Changing an antibody Fv against a putative iron-sulfur binding protein

The target is a putative iron-sulfur binding protein from Chloroflexota.

Target sequence: MNDSLLPQIDSGRCTGCERCIEICPTQALAQIHGKAMLLYPDRCIYCTFCEDICPADAIALPFLIVFAGCQRPEDKVGKF

Starting Fv, numbered sequentially along each chain: VH: QVQLQESGPGLVKPSETLSLTCTVSGSSISRNNWHWVRQPPGKGLEGLGVIYLIGIAFYNSALMSRVTISKDNSKSQVSLKMSSLTAADTAVYYCARNSRGPRIDVWGQGTTVTVSS VL: DIQMTQSPSSLSASLGDRVTISCSASQGYKYGLNWYQQKPDGTVKLLIYYASTLHSGVPSRFSGSGSGTDYTLTISSLQPEDIATYYCQQENYDSSTFGGGTKLEIK

Folding the sequences together gives this model.
């Protein structure tokens, strides 16, 4: 995966409130030196939760157009 | 203005496969996540699954052997296929959008599917 | 799996009444706790998300509260257009579980 496709965190805007860390379903984010950081990028599923919850607009997910090599239409995951 | 319109056969026979299409206008398929939810007559809402913008899909465990959700970005469509239909699958079927955070923010009008001999 | 228990299953109230609907989750997760309104014609709309945040365009007489496993939807002064069935929902990345619904009627 291209690193530019991962959540982008602006440390200057980040207030250190940790809401993005709490909401991340795969624990891909952590607090490092008082700021949110994408510590485990391989865990990210691009759900947009961190972007939505951030009160400082410090997190942005890049526009995703279609990732033919990254698409997994054959895999089914249960729960719901 | 975002509009979601479900379309499909209305009446289908047991053992057949249901195919529903949700046509989306005013919103990008590729920038959003898409749910299917159904409601049997006189009963509550039941989530069927979600497909994420990167193509990963999660399904209701009770139904996952019979349900597939897919999308076609070029046609602005999200689709549901459900095999091996029984009368218990009679319901109103909704497509719905998840654009931000853990919530469904736009719902389609719903389409009624009746499974009957 | 998360289970959502909603009460009451049906409710009759007079115009102007304060109405409270309860939702209990088998596991707490306030970030994905949402409320939806389904009108008699089948139209469904989001009312409340993050347990207490009012969705854009929703009248201020609607409010949500709660934490942990117990949540409520409140209508401060019931209006005729509030005749609907109300659903709580716990939404996560791999799950979307609705309560059984509360059918609200006006006396």

All the complexes described here are computer models, and every binding outcome is a prediction drawn from them rather than a measurement.

The first variant makes heavy R31L in CDR-H1, where the arginine lies against target F63. It is predicted to bind more strongly than the starting design. The leucine meets target F67 and A68, and probably suits this nonpolar helical patch better than a charged residue. The pose also shifts: heavy L53 reaches target F63 and light Y29 hydrogen-bonds to the backbone of target I23, while some contacts with the target's C-terminal tail disappear. The change is kept.

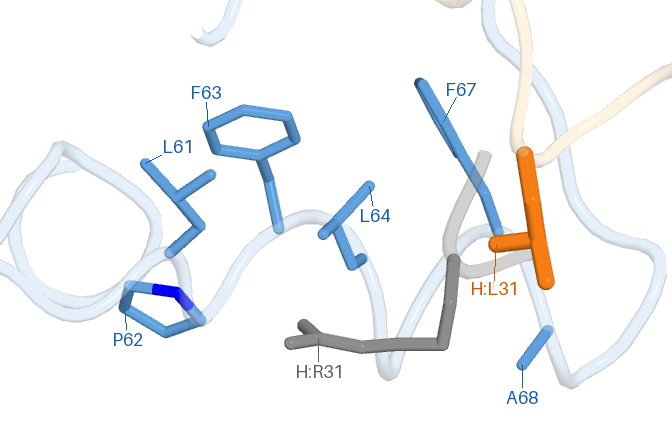
Heavy R31L beside target F63, F67 and A68, with the old side chain gray, the new one orange and target residues blue. The close-ups each come from a single predicted structure, whose polar contacts are dashed; the text counts only contacts that most of the models share.

The next variant pairs heavy Y52M with light Y50F. The CDR-H2 tyrosine touches target C47, while the CDR-L2 tyrosine rests on target I23 and I53 and hydrogen-bonds to target D52. Together the changes strongly disfavor predicted binding and are dropped. No reliable pose emerges. Phenylalanine lacks the hydroxyl for that hydrogen bond, but either change could be responsible.

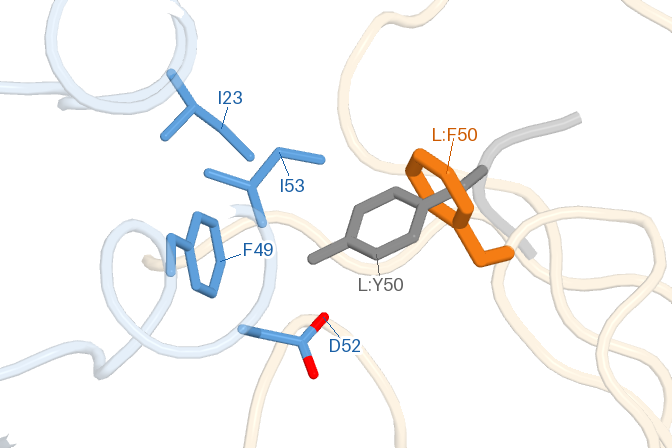
Light Y50F with target I23, F49, D52 and I53.

Heavy I54L alters a CDR-H2 isoleucine that contacts target I45, Y46 and F67. The predicted effect on binding is unfavorable, so isoleucine stays. The variant cannot be placed on the target with confidence, leaving no contacts to explain the loss.

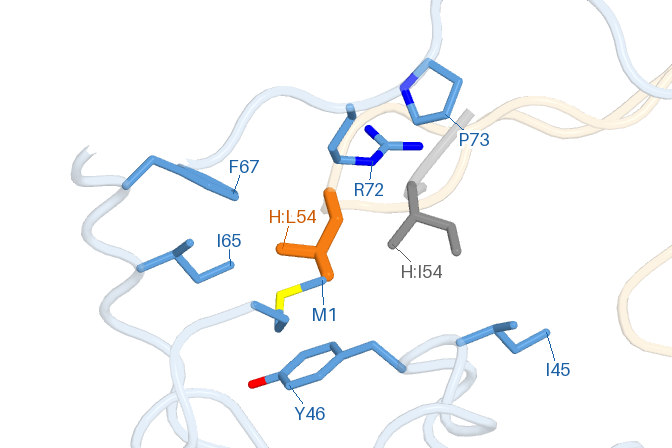
Heavy I54L with target I45, Y46 and F67.

Heavy I56D puts an acid at a CDR-H2 position with no consistent target contact. The modeled grip neither tightens nor loosens appreciably, and the change is not kept. Aspartate finds no steady partner either, which may be why it is tolerated. In a shifted pose, heavy N33 gains a hydrogen bond to the backbone of target C47, and heavy R100 stops packing against target D52.

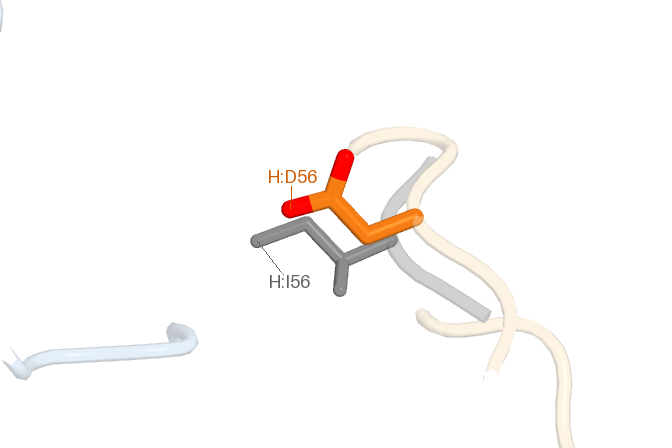
Heavy I56D, with the earlier binder overlaid on the new pose and no target residue near enough to draw.

Heavy N33E replaces a CDR-H1 asparagine that only grazes target C47 in the best design so far. The predicted association is far weaker, and the change is rejected. With no dependable pose, the reason is a guess: a longer, charged side chain may not fit so near the target's backbone.

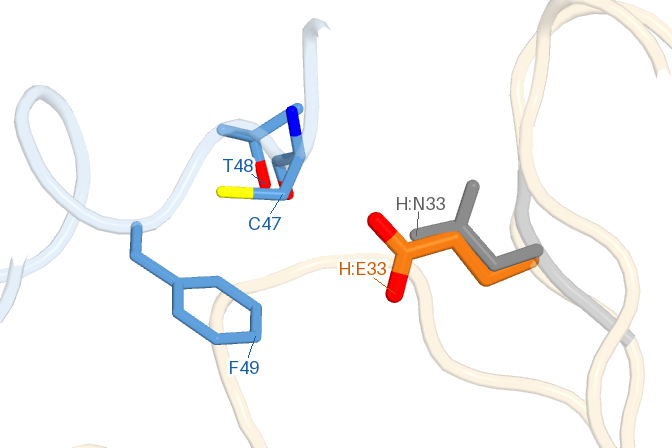
Heavy N33E overlaid on the earlier pose, with target C47, T48 and F49.

Heavy N98I in CDR-H3 comes with light E91F in CDR-L3, and neither original residue has a steady target contact. This variant appears in the model to bind more strongly than the best design so far, and both changes are kept. Both new side chains press against target F49, suggesting that a nonpolar surround for this ring helps, though their shares cannot be separated. As the pose shifts, heavy N33 hydrogen-bonds to the backbone of target C47, and the heavy R100 backbone to target T48. Light Y29 comes against target E22, while light Y31 loses its hydrogen bond there.

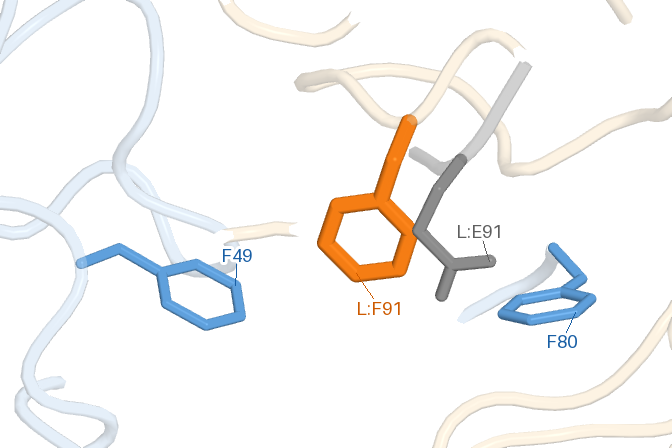
Light E91F with target F49 and F80.

Light Y50L removes the tyrosine that hydrogen-bonds to target D52 and leans on target I53. This change strongly disfavors predicted binding and is discarded. There is no trustworthy pose to inspect, but leucine offers neither ring nor hydroxyl. The earlier variant containing light Y50F also lacked the hydroxyl, consistent with the hydrogen bond mattering.

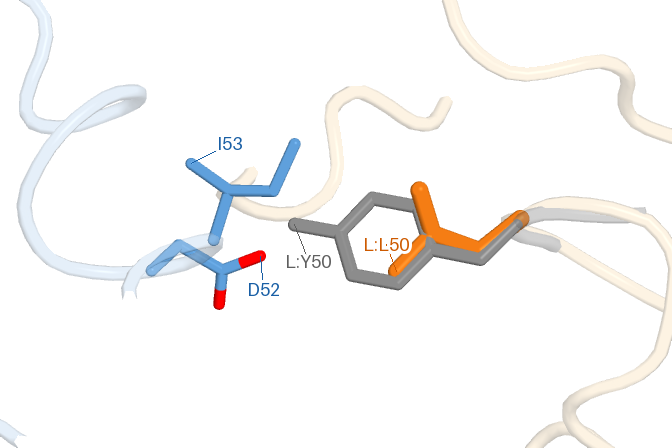
Light Y50L overlaid on the earlier pose, with target D52 and I53.

Heavy Y59W enlarges a CDR-H2 residue that touches target K76 and shares a backbone hydrogen bond with target F80. Its computed effect on binding is unfavorable, so tyrosine remains. Tryptophan touches target G78 in place of those partners, perhaps because the bulkier ring changes how the target's tail lies.

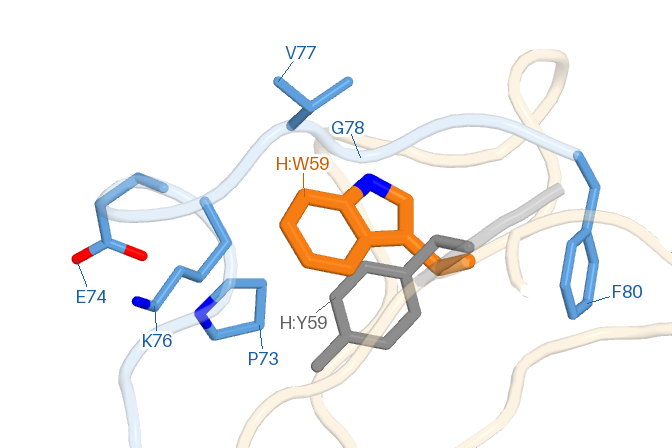
Heavy Y59W with target K76, G78 and F80, the earlier binder overlaid on the new pose.

Light N92Y/Y93L changes neighboring CDR-L3 residues, neither in steady contact with the target at this stage. The predicted grip tightens, and both are carried forward. The pose shifts and light L93 meets target Q27, while light Y92 has no consistent partner. The loop may sit better, but this contact explains little, and neither change can be credited alone.

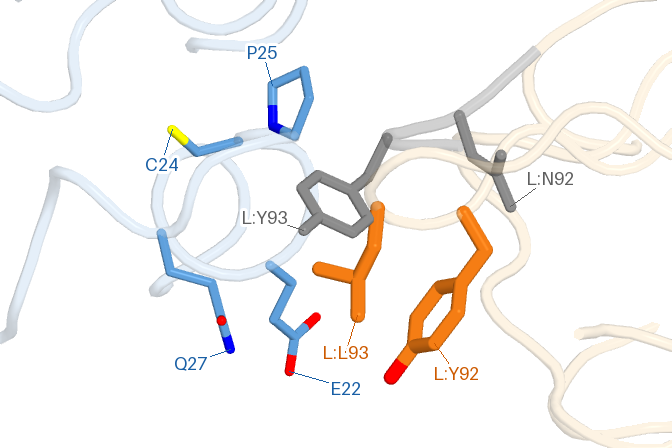
Light N92Y/Y93L with target E22, C24, P25 and Q27.

Heavy I54L is tried again, with the isoleucine now touching target I45 and Y46. This time the predicted association is stronger than in the best design so far, and the change is kept. Leucine contacts target M1, Y46 and F63, while heavy I56 takes up target I45 and heavy L31 gains target L64. Since the same change was unfavorable earlier, leucine's different branching probably helps only in the pose produced by the intervening changes.

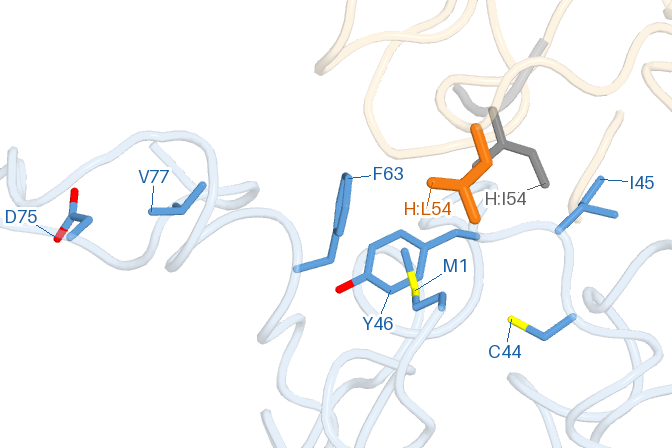
Heavy I54L with target M1, I45, Y46 and F63.

Heavy L31F/Y52A replaces a leucine lying on target L64, F67 and A68 and a tyrosine spanning target I45, C47 and F49. The variant is expected to bind far less strongly than the best design so far and is dropped. Phenylalanine retains only target F67, and alanine only target C47. In the shifted pose heavy N33 and F58 gain contacts, but heavy R100 loses its backbone hydrogen bonds to target T48 and F49. Removing the tyrosine ring plausibly leaves a gap, although the phenylalanine may also fit poorly.

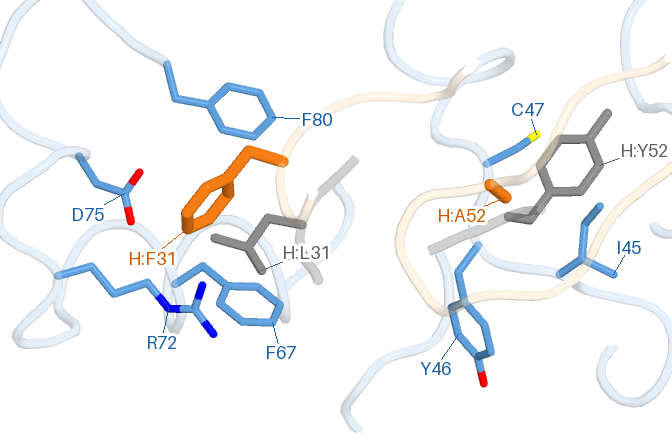
Heavy L31F/Y52A with target I45, Y46, C47 and F67.

Heavy L53E replaces a CDR-H2 leucine resting on target Y46. In the model it strongly disfavors binding, so leucine stays. Glutamate touches target Y46 and L64, but the pose moves, parting heavy L31 from target F67, heavy L54 from target M1 and heavy R100 from target L64. A likely cause is the cost of drawing a charge out of water onto a largely nonpolar surface.

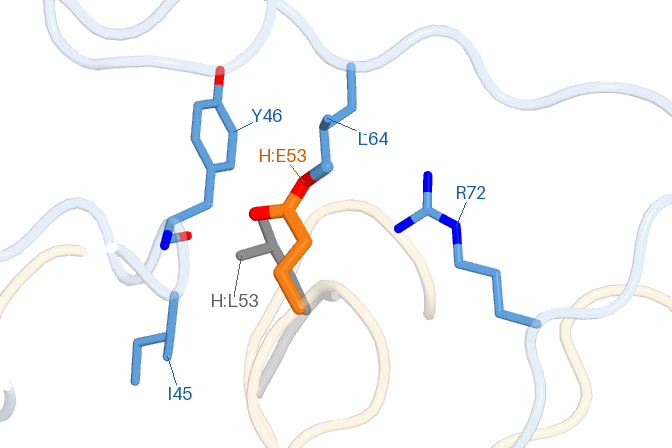
Heavy L53E with target I45, Y46 and L64, the earlier binder overlaid on the new pose.

Heavy I98P/R100L alters CDR-H3. The isoleucine touches target F49, while the arginine lies along target T48, D52 and L64 and hydrogen-bonds through its backbone to target T48 and F49. The predicted effect is very unfavorable, and neither change is kept. Proline makes no steady contact. Leucine holds on to target T48 and D52 but loses target L64, as does heavy L31, and its hydrogen bond to target F49 is gone. Both positions thus let go of target F49, a plausible reason that cannot be pinned on either change.

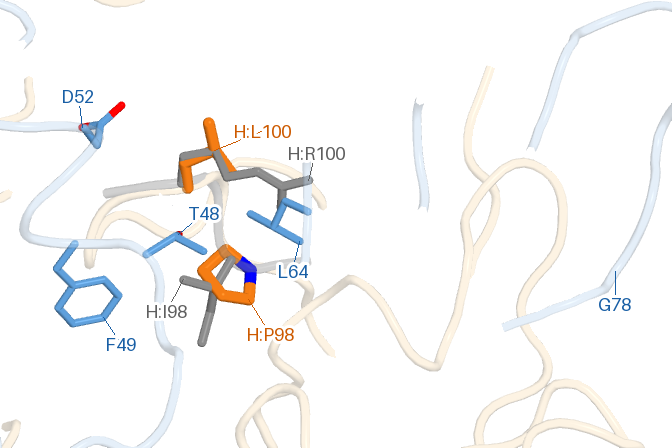
Heavy I98P/R100L with target T48, F49, D52 and L64.

Heavy I56H replaces an isoleucine that now touches target I45. The computed grip is about the same, and isoleucine is retained. Histidine makes the same contact. Together with the earlier aspartate, this suggests a tolerant position at the rim of the interface.

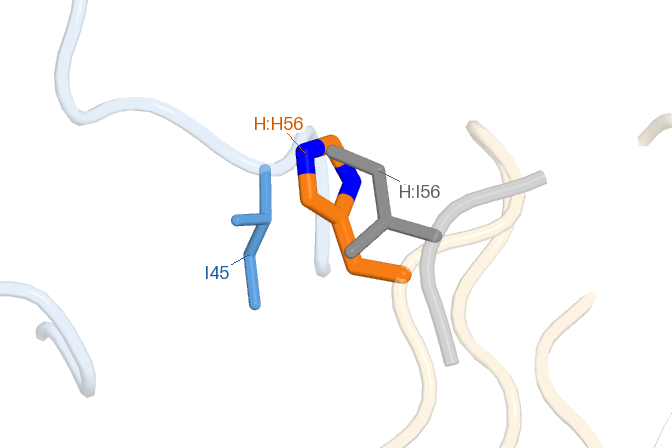
Heavy I56H with target I45.

Heavy R100Y changes only the arginine lying along target T48, D52 and L64. The predicted association is weaker than in the best design so far, so arginine stays. Tyrosine preserves the backbone hydrogen bonds and the packing on target T48 and L64, but trades target D52 for K76. Like leucine before it, it removes a positive charge near that aspartate. Charge may matter more than touch here, since the heavy I56D variant lost the same packing without evident cost.

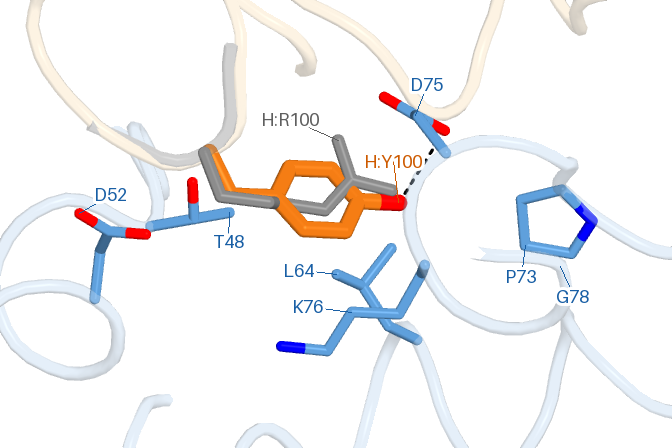
Heavy R100Y with target T48, D52, L64 and K76.

The best design overall carries heavy R31L/I54L/N98I and light E91F/N92Y/Y93L. It is predicted to bind far better than the starting design, and its interface is modeled with confidence.

Final sequence: VH: QVQLQESGPGLVKPSETLSLTCTVSGSSISLNNWHWVRQPPGKGLEGLGVIYLLGIAFYNSALMSRVTISKDNSKSQVSLKMSSLTAADTAVYYCARISRGPRIDVWGQGTTVTVSS VL: DIQMTQSPSSLSASLGDRVTISCSASQGYKYGLNWYQQKPDGTVKLLIYYASTLHSGVPSRFSGSGSGTDYTLTISSLQPEDIATYYCQQFYLDSSTFGGGTKLEIK

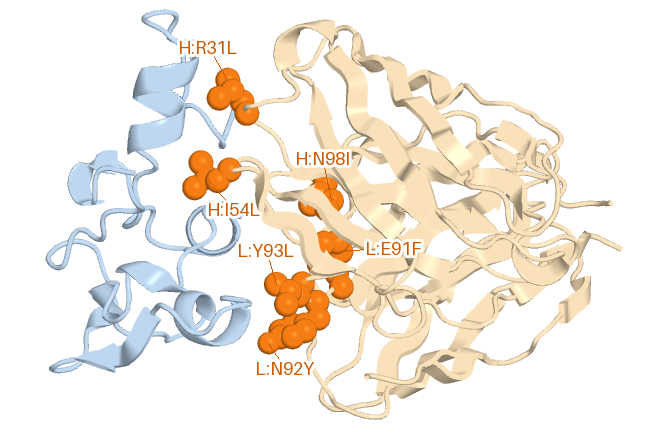
The final complex, with the target pale blue, the binder pale orange and side chains that differ from the start as orange spheres.

Against this target, the predictions favor nonpolar cover for two neighboring surfaces. Target F49 is surrounded by heavy Y52, I98 and P102 and light F91, a mix of aromatic and aliphatic side chains. Target M1, Y46 and the helical F63, L64, F67 and A68 are met by leucines at heavy 31, 53 and 54, with the last favored only once the CDR3 changes are present. Light Y92 and L93, favored as a pair, end up against target P25.

The predictions also favor keeping the polar partners: light Y50 hydrogen-bonding to target D52, arginine at heavy 100 with its backbone bound to target T48 and F49, and the small, neutral heavy N33 at the backbone of target C47. Heavy R103 forms a salt bridge with target D52, and light Y29 and Y31 cover target E22 and I23, though none of these was varied. Heavy 56 tolerates polar replacements. The models argue against glutamate at heavy 33 or 53, leucine at light 50, tryptophan at heavy 59 and tyrosine at heavy 100, and, from paired changes only, against removing the ring at heavy 52 or placing proline at heavy 98.